Client: The target is the DAGKc domain of human diacylglycerol kinase theta: PDSCPLLVFVNPKSGGLKGRDLLCSFRKLLNPHQVFDLTNGGPLPGLHLFSQVPCFRVLVCGGDGTVGWVLGALEETRYRLACPEPSVAILPLGTGNDLGRVLRWGAGYSGEDPFSVLLSVDEADAVLMDRWTILLDA

The starting antibody Fv, with heavy (HC) and light (LC) chains each numbered sequentially, is: VH: EVQLVQSGAEVKKPGSSVKVSCKASGYTFDEYNIHWVRQAPGQGLEWIGEIQPFFELGNYNQKFKDRATLTVDKSTSTAYMELSSLRSEDTAVYYCARDLVSKHYFHAMIIWGQGTLVTVSS VL: DIQMTQSPSSVSASVGDRVTITCKASQGIRKYLAWYQQKPGKSPKLLIYAANNRASGVPSRFSDSGSGTDFTLTISSLQPEDFATYFCQQSYGRTITFGGGTKVEIK

Modelled complex:
């Protein structure tokens, strides 16, 4: 429990079965309303649900394309959100995870305990990057 | 079938309050915002505010912020709009409406209740 | 708040006519505009959202155009069921506002 609830986006098509497994695990660990399958309507349903929440964090699970998709949606919706610039953490899945490496989330998800991933997001340092606050794995 | 069914017409005296209900069915109540919009006789539409039922968090038109209260009862899938300190100019049909959630992310109102006439007279 | 100025306030037209309704925002709202139809005694009905996304069941004779501040709803060939009042609505910011409405009447 913290003062900023977590909005989780997972691309289950990323990382072979890793994305699908993470989606299931996060839905068991969090309220299922907070965990969104990006193949089912993209990022906007989740942003809509959180639109009136004054402070929240975002966890994006996928490759660089998935991260770009979510950040684009955040930019598109920023004026309609009560929290227009939520902090974003990245859990890289798949190949070519350059942004994850730069932001110290490593080269990709290797099957770590999903609970420890959530703890890492909760404890992460923040950095401002192109008008977005990006969370760094401490 | 997705439906929003509102409570019946009300006649109120100036200075009193009214609470209009909006019972939702046919969809997952927590997932969509409920908007409240009013229309005075012969006039246009005026947005009062919206509520997100999962978080129970509202967003109000500043004009109504001091007098309007939006709530939900998740156990009955019912939204409520209460307007206090009523005046004759509050006479209107009050609508609840469920928003549209799509890839384009709009607060467009696709499912509407039938409307509730509130008449404020002495 | 973003003000929506809608014109004309009414228009008299015949079946088959092309009807054009305009809506002007007090600031840029990009594509975040919706159009509604309302018949007497009925709730509004969503026609178009997000610039040219017709809601399910809305005939292709309804279209819109514009971006930024100036928007137009066009009914390409007016049908008897189209005599109604039309409203625009913006959702760019956190406060939703409507235009004043345009009544389309039988000439």
């Amino acid at each position: 429990p913290d003062s900023c609830p977590l909005l989780v986006f997972v691309n289950p098509k990323s990382g072979g079965l890793k994305g699908r497994d993470l989606l299931c695990s996060f839905r068991k660990l969090l309220n299922p309303h907070q965990v969104f399958d990006l193949t089912n309507g993209g990022p906007l349903p989740g942003l809509h649900l959180f639109s009136q929440v004054p402070c929240f964090r975002v966890l994006v699970c996928g490759g660089d394309g998935t991260v770009g998709w979510v950040l684009g949606a955040l930019e598109e919706t920023r004026y309609r959100l009560a929290c227009p610039e939520p902090s974003v953490a990245i859990l890289p899945l798949g190949t070519g995870n350059d942004l994850g490496r730069v932001l110290r989330w490593g080269a990709g998800y290797s099957g770590e305990d999903p609970f420890s991933v959530l703890l890492s997001v909760d404890e992460a340092d923040a950095v401002l990057m192109d008008r977005w606050t990006i969370l760094l794995d401490a | 079938e997705v439906q929003l069914v509102q409570s019946g017409a009300e006649v109120k005296k100036p200075g009193s309050s009214v609470k209009v209900s909006c019972k939702a069915s046919g969809y997952t109540f927590d997932e969509y915002n409920i908007h409240w919009v009013r229309q005075a006789p012969g006039q246009g539409l005026e947005w009062i505010g919206e509520i997100q039922p999962f978080f129970e968090l509202g967003n109000y038109n500043q004009k109504f912020k001091d007098r309007a209260t939006l709530t939900v009862d998740k156990s009955t899938s019912t939204a409520y709009m209460e307007l206090s300190s009523l005046r004759s100019e509050d006479t209107a049909v009050y609508y609840c409406a469920r928003d549209l959630v799509s890839k384009h992310y709009f607060h467009a109102m696709i499912i509407w209740g039938q409307g509730t006439l509130v008449t404020v007279s002495s | 708040d973003i003000q929506m100025t809608q014109s004309p306030s009414s228009v008299s037209a015949s079946v088959g006519d092309r009807v054009t309704i305009t809506c002007k925002a007090s600031q840029g709202i990009r594509k975040y505009l919706a159009w509604y139809q309302q018949k007497p005694g009925k709730s509004p009905k969503l026609l178009i959202y997000a610039a040219n996304n017709r809601a399910s069941g809305v005939p292709s004779r309804f279209s819109d155009s514009g971006s930024g501040t100036d928007f137009t709803l066009t009914i390409s060939s007016l049908q008897p069921e189209d005599f109604a009042t039309y409203f625009c609505q913006q959702s760019y910011g956190r406060t939703i506002t409507f235009g004043g409405g345009t009544k389309v009447e039988i000439k």

Consultant: Every structure and binding effect described here comes from computational prediction, not from laboratory measurement.

Client: In the first step, which direction does affinity move with HC H104Y + LC R94Q?

Consultant: Nowhere; predicted affinity stays put, so the starting design remains the parent, the best design so far. HC Tyr104 only grazes target Leu44, as histidine does. LC Gln94 keeps arginine's hydrogen bonds to target Gln52 and the Arg80 backbone, but loses the Ser51 backbone bond and the packing against Arg80, Leu81 and Ala82. New heavy-chain packing elsewhere may compensate.

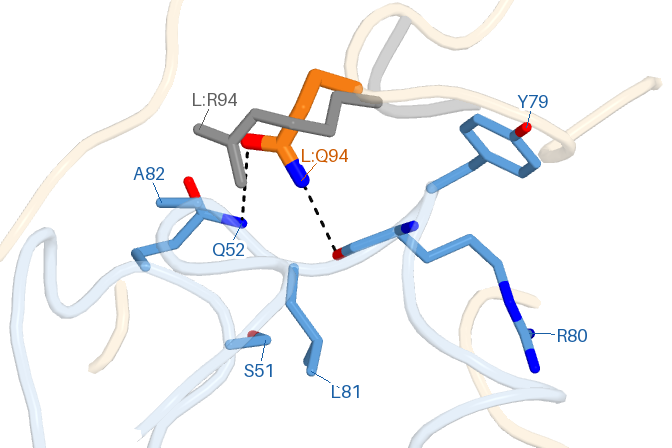
LC R94Q, with the old side chain gray, the new one orange, and target residues including Gln52 and Arg80 blue. The close-ups each come from a single predicted structure, whose polar contacts are dashed; the text counts only contacts that most of the models share.

Client: Tell me whether the LC Y32R + LC R94L variant gains or loses affinity.

Consultant: It loses a great deal of predicted affinity. LC Arg32 forms a salt bridge with target Glu76, where tyrosine offers hydrogen bonds. But LC Leu94 holds only target Arg80, and both it and HC Glu50 lose their hydrogen bonds to target Gln52. Leucine's nonpolar side chain plausibly disrupts that network, though neither edit is isolated.

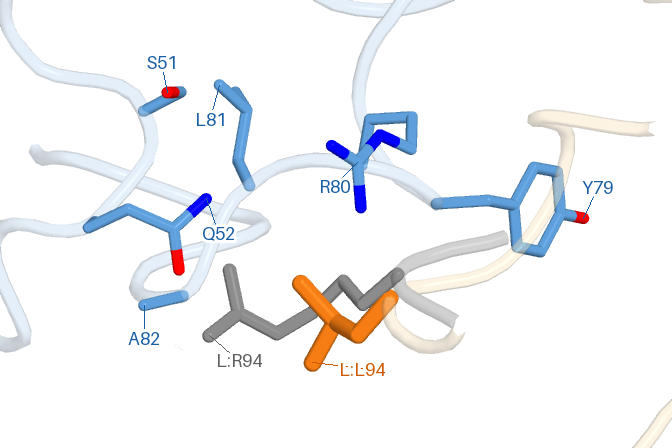
LC R94L beside target Ser51, Gln52 and Tyr79 through Ala82.

Client: Does HC D30N + HC F54Q reduce the binder's affinity?

Consultant: Yes, predicted affinity falls sharply. In the parent, HC Phe54 rests against target Asn31, His33 and Leu49, while HC Asp30 skims the last two. The variant cannot be placed reliably on the target, so its contacts are unknown. Losing the aromatic ring is a reasonable suspect.

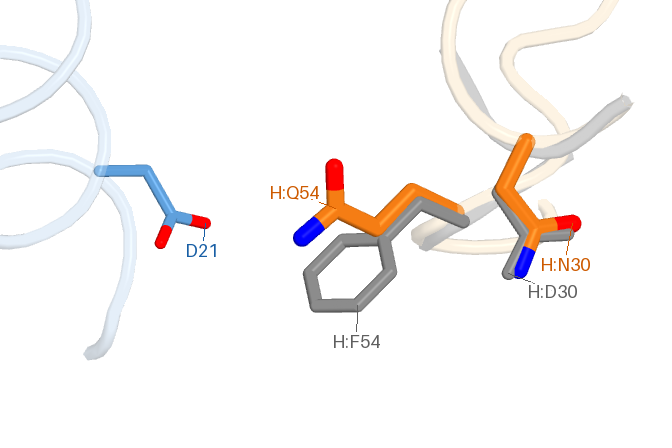
HC F54Q and HC D30N, with the old binder laid onto the new pose and target Asp21 drawn.

Client: Would HC Q52V + HC Y105Q hurt the binder's grip?

Consultant: Yes, it is expected to weaken binding. HC Val52 keeps glutamine's contact with target Leu49 and adds target Gln52, but HC Gln105 gives up tyrosine's packing against target Leu44 and Thr77. HC Glu50 and LC Arg94 also lose hydrogen bonding. Either edit could be responsible.

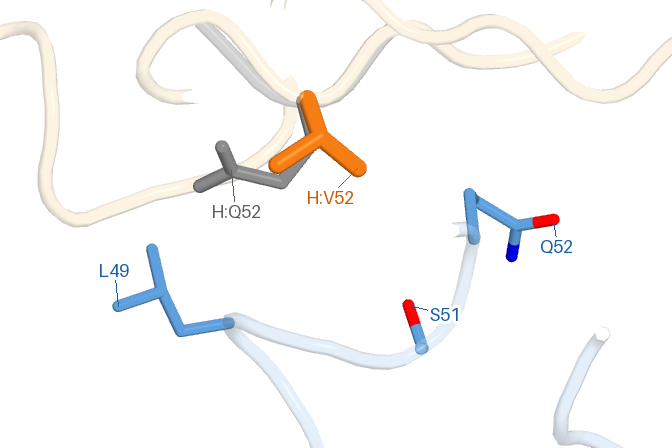
HC Q52V beside target Leu49, Ser51 and Gln52.

Client: Rate HC K103E + LC Y32W as positive, negative or null for affinity.

Consultant: Positive, by the prediction, and this becomes the parent. HC Glu103 settles against target Gly41, which lysine hardly reaches. LC Trp32 trades tyrosine's hydrogen bonds to target Glu76 for packing across Glu76 and Arg80, and HC Phe106 gains target Thr77. The broader ring may suit those long side chains, but the two edits share the credit.

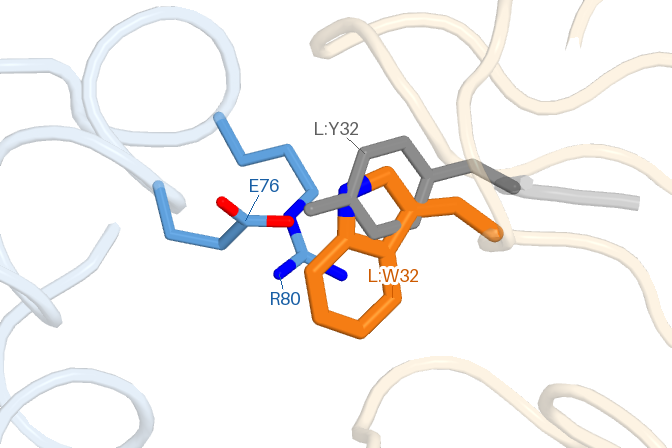
LC Y32W with target Glu76 and Arg80.

Client: If the parent acquires HC F106L + LC Y92D, which direction would binding move?

Consultant: Probably nowhere; modelled binding stays flat. HC Leu106 keeps target Leu44 and His48 but lacks phenylalanine's reach to Thr77 and Arg80. LC Asp92 loses tyrosine's packing against target Tyr79, and LC Trp32 loses its packing too. Target Arg80 instead forms a salt bridge with HC Glu50 and a hydrogen bond with HC His107, perhaps offsetting the losses. Neither edit is kept.

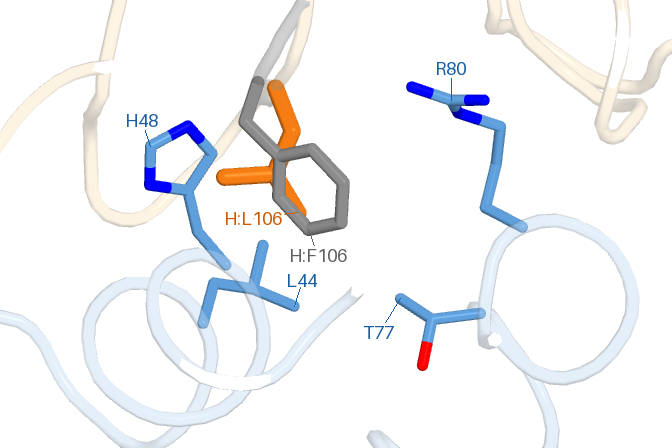
HC F106L among target Leu44, His48, Thr77 and Arg80.

Client: Which way does affinity move with HC N33L?

Consultant: Predicted affinity stays where it is, and so does the parent. Leucine lies against target His48, as asparagine does. HC Tyr32 gains packing there, but HC Asp99 loses its hydrogen bond to that histidine and HC Phe54 slips off target Leu49, which looks like an even trade.

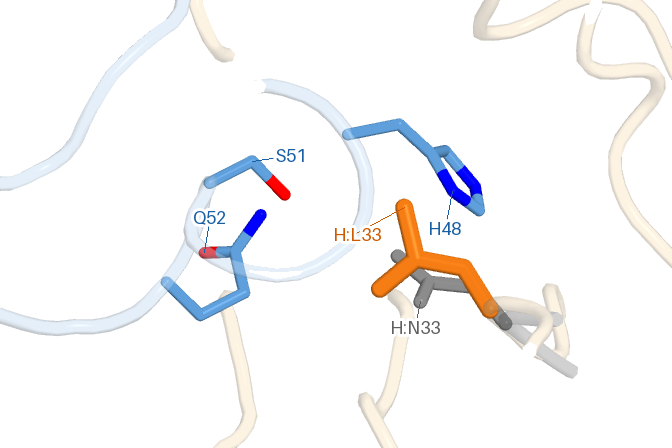
HC N33L near target His48, Ser51 and Gln52.

Client: Tell me whether HC T28D gains or loses affinity.

Consultant: It gains slightly in the prediction and is carried forward. Threonine only brushes target His33, whereas HC Asp28 hydrogen-bonds to it, and HC Asp30 now packs there too. A carboxylate is a good partner for a histidine NH, which may explain the small gain.

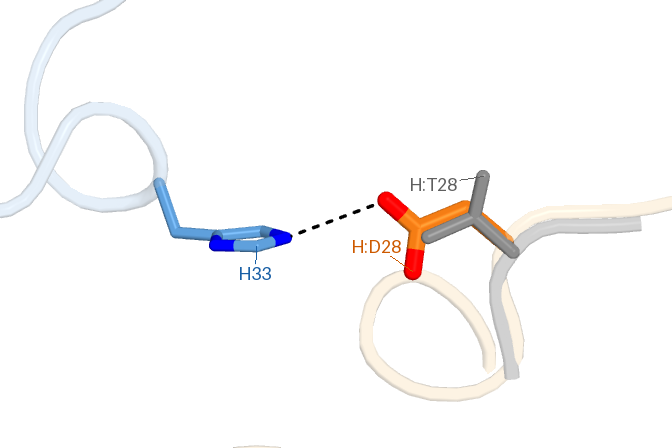
HC T28D with target His33.

Client: Does HC N33L + HC S102T reduce affinity?

Consultant: No, predicted affinity increases, and both edits join the parent. HC Asn33 has only glancing contacts at this stage, while Leu33 packs against target His48, joined by HC Tyr32. HC Thr102, like serine, hardly meets target Leu44. Better cover of the histidine ring may help, but N33L alone is neutral in the earlier parent, so the gain may depend on HC Thr102 or Asp28.

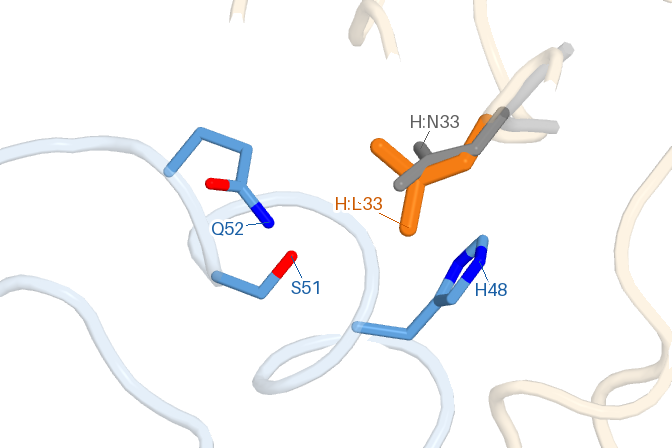
HC N33L with target His48, Ser51 and Gln52.

Client: Would HC H104E + LC S91A hurt the grip?

Consultant: No, binding is expected to hold steady, and the parent stands. Before and after, HC position 104 only skims target Leu44, and LC position 91 target Arg80. Target Glu76 gains a salt bridge with LC Arg30 while losing its packing with LC Trp32.

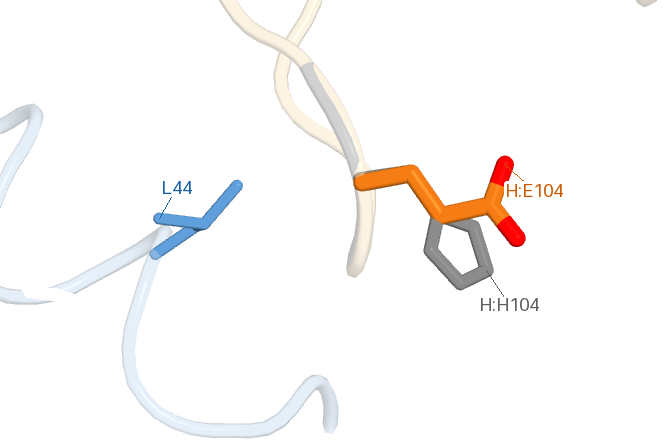
HC H104E near target Leu44.

Client: Is HC E31I + LC G93T positive, negative or null for affinity?

Consultant: Null, as predicted, so neither is kept. HC Ile31 packs against target His33, which glutamate merely brushes, but neighbouring HC Asp30 and Tyr32 lose their packing. LC Thr93, like glycine, stays at the fringe of target Tyr79. Contact seems to be redistributed without net benefit.

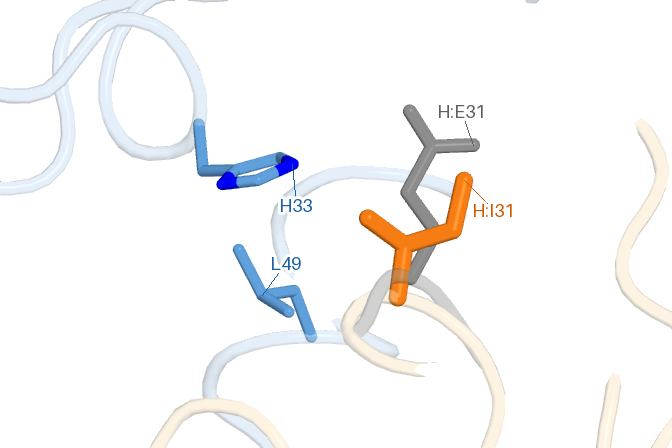
HC E31I beside target His33 and Leu49.

Client: Suppose the parent acquires HC F54S. Where would binding go?

Consultant: Steeply downward, the prediction says. Serine scarcely reaches target His33 and Leu49, where phenylalanine covers both along with Asn31. LC Arg94 also loses its hold on target Ser51 and Leu81. This lone edit suggests that the patch needs a large hydrophobic face, consistent with the earlier loss involving HC F54Q.

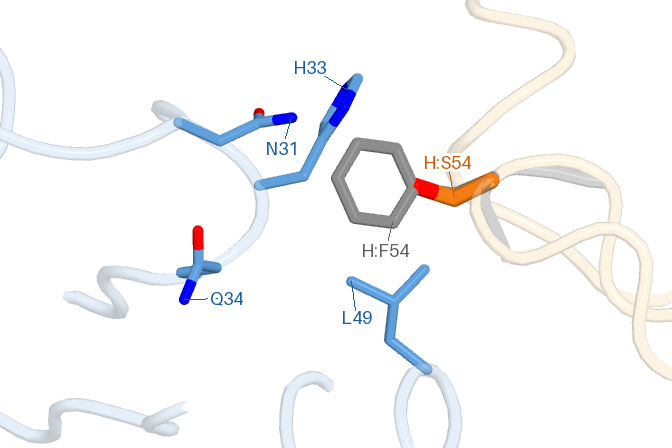
HC F54S with target Asn31, His33, Gln34 and Leu49.

Client: Which direction does affinity take with HC Y105I + LC K31N?

Consultant: Downward, as modelled. In this parent HC Tyr105 only grazes target Leu44, as does isoleucine, and LC Asn31 loses lysine's faint contact with target Glu76. Those small changes explain little. The cost may be indirect, since LC Trp32 and Arg94 both lose contacts, although LC Arg30 gains a salt bridge to target Glu76.

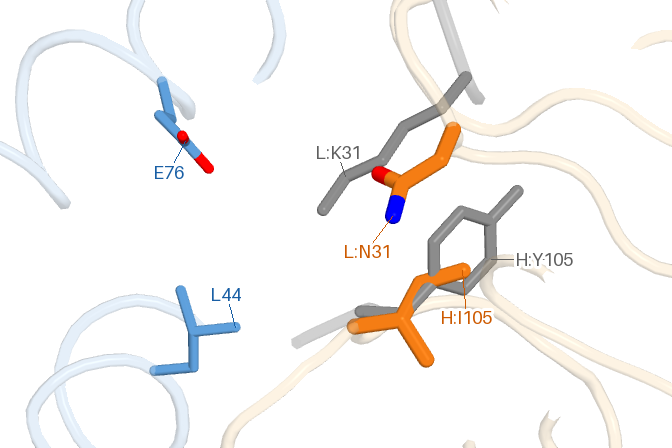
HC Y105I and LC K31N with target Leu44 and Glu76.

Client: Tell me whether LC S91A + LC G93T gains or loses affinity.

Consultant: Neither; computed affinity is about the same, and the parent stays. LC Ala91 hydrogen-bonds to target Arg80, which serine only brushes, but does so through its backbone. LC Thr93 remains as peripheral as glycine. LC Arg94 swaps a bond to the target's Ser51 backbone for one to its Tyr79 backbone.

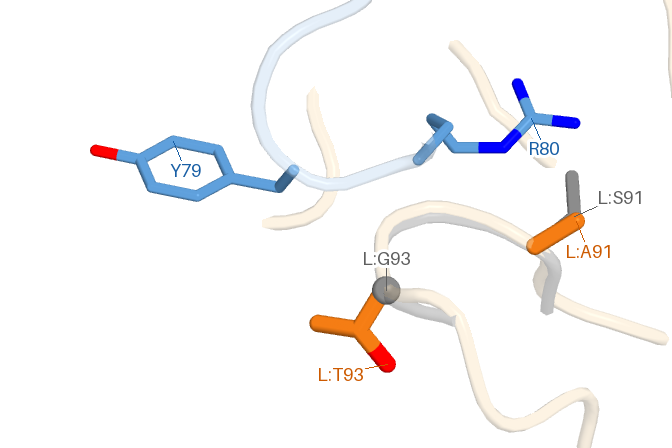
LC G93T and LC S91A near target Tyr79 and Arg80.

Client: Does HC E31H reduce affinity?

Consultant: No, predicted affinity seems steady, and the edit is not kept. Unlike the loosely placed glutamate, HC His31 packs against target His33 and bonds through its backbone to target His48. However, HC Asp28 and Asp30 let go of target His33, and HC Glu103 of target Gly41, plausibly cancelling the gain.

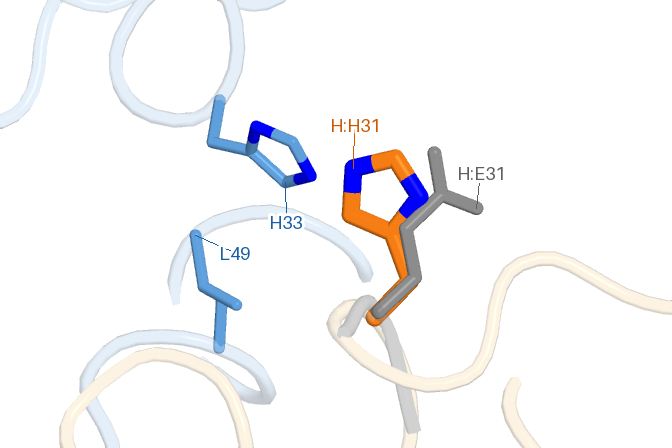
HC E31H beside target His33 and Leu49.

Client: Would HC E31I + HC Y105I hurt the grip?

Consultant: Yes, it is predicted to weaken binding. HC Ile31 again gains target His33 as HC Asp30 and Tyr32 lose packing, and HC position 105 still only skims target Leu44. Since E31I is tolerated in another pairing and every variant replacing HC Tyr105 fares worse, suspicion falls on Y105I, though its contacts do not show why.

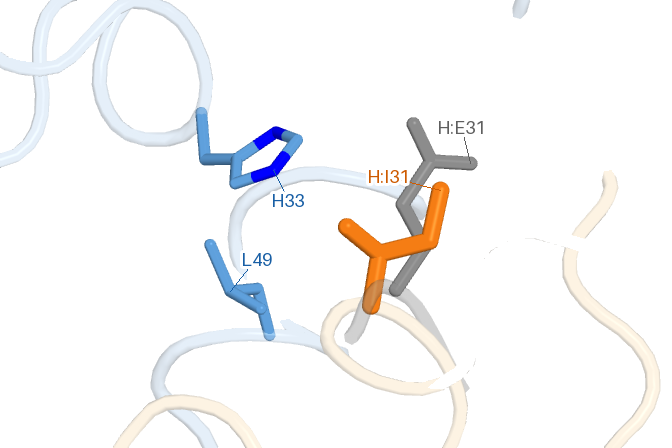
HC E31I with target His33 and Leu49.

Client: Rate HC G58P + HC A108G as positive, negative or null.

Consultant: Null for predicted affinity, leaving the parent unchanged. Neither position has a stable target contact before or after. HC Tyr105 engages target Leu44 and Glu76 while HC Phe106 releases target Leu44, His48 and Thr77, suggesting that one aromatic neighbour can partly stand in for the other.

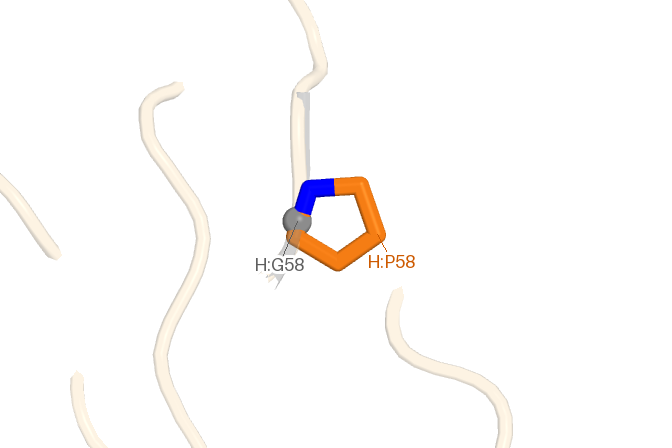
HC G58P, with no target residue close enough to be drawn.

Client: If the parent takes on HC E31T + LC S91A, which way would binding move?

Consultant: Probably nowhere; it is flat in the prediction, so neither is adopted. HC Thr31 touches target His33, His48 and Leu49 as lightly as glutamate does, and LC Ala91, like serine, just brushes target Arg80. LC Arg30 gains a salt bridge to target Glu76, while HC Asp30 leaves target His33.

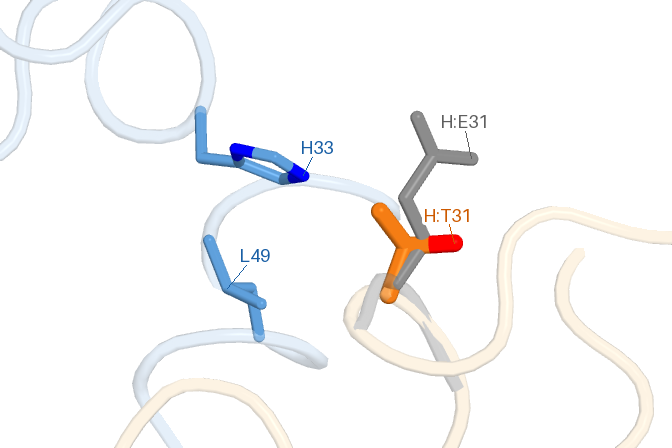
HC E31T near target His33 and Leu49.

Client: Which direction does affinity move with HC Q52Y + LC R30L?

Consultant: Far downward, by the prediction. HC Tyr52 keeps glutamine's packing against target Leu49 and adds hydrogen bonds to His48 and the Leu49 backbone. LC Leu30 packs against target Glu76, which arginine only grazes. Yet HC Asp28 and Asp30 lose target His33, and HC Glu103 loses target Gly41. The bulky tyrosine may displace neighbouring loops, or removing a positive charge near target Glu75 and Glu76 may be costly; this step cannot separate them.

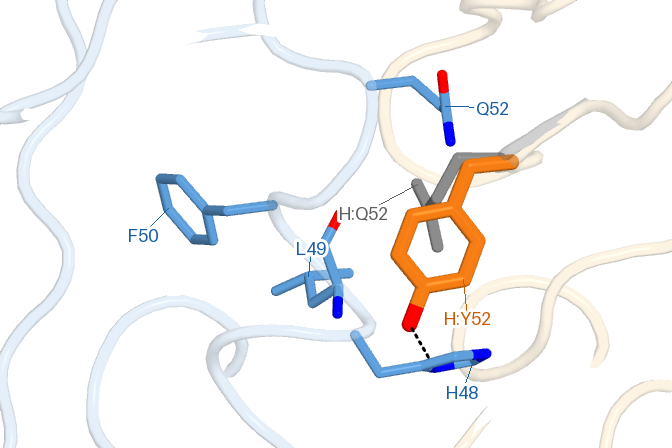
HC Q52Y among target His48, Leu49, Phe50 and Gln52.

Client: Which design is best overall?

Consultant: The parent carrying HC T28D + HC N33L + HC S102T + HC K103E + LC Y32W. It is predicted to bind far better than the start, with a confidently modelled interface: VH: EVQLVQSGAEVKKPGSSVKVSCKASGYDFDEYLIHWVRQAPGQGLEWIGEIQPFFELGNYNQKFKDRATLTVDKSTSTAYMELSSLRSEDTAVYYCARDLVTEHYFHAMIIWGQGTLVTVSS VL: DIQMTQSPSSVSASVGDRVTITCKASQGIRKWLAWYQQKPGKSPKLLIYAANNRASGVPSRFSDSGSGTDFTLTISSLQPEDFATYFCQQSYGRTITFGGGTKVEIK

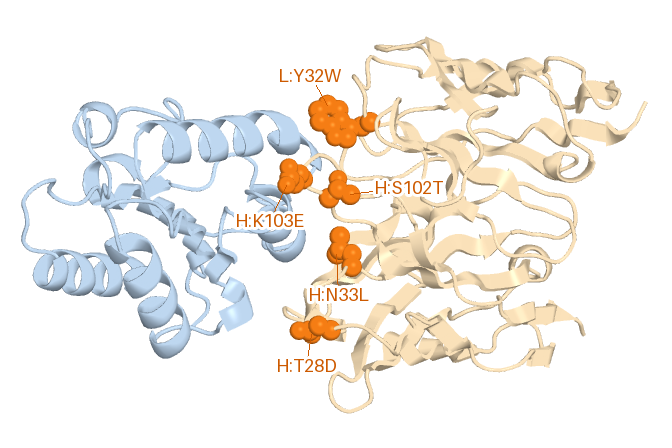
The whole final complex, with the target pale blue, the binder pale orange, and side chains that differ from the start as orange spheres.

Client: What does this target want from a binder?

Consultant: The predictions favor aromatic cover around target Leu49, with HC Phe54 extending toward target Asn31 and His33, and HC Phe55 toward target Phe50 and Val53. They favor surrounding target His48 with packing from HC Tyr32, Leu33, Val101 and Phe106, plus a hydrogen bond from HC Asp99. Target Gln52 takes polar partners, HC Glu50 and LC Arg94, and an aspartate at HC 28 adds a little at target His33. LC Trp32 across target Glu76 and Arg80 is favored jointly with HC Glu103, as HC Leu33 is with HC Thr102.

They argue most clearly against a small polar residue at HC 54. Paired edits also caution against replacing HC Tyr105 or HC Gln52, or putting leucine at LC 94. Peripheral positions such as HC 31, HC 104, LC 91 and LC 93 show no predicted benefit from the edits tried, and a new contact tends to offer little when it displaces existing ones.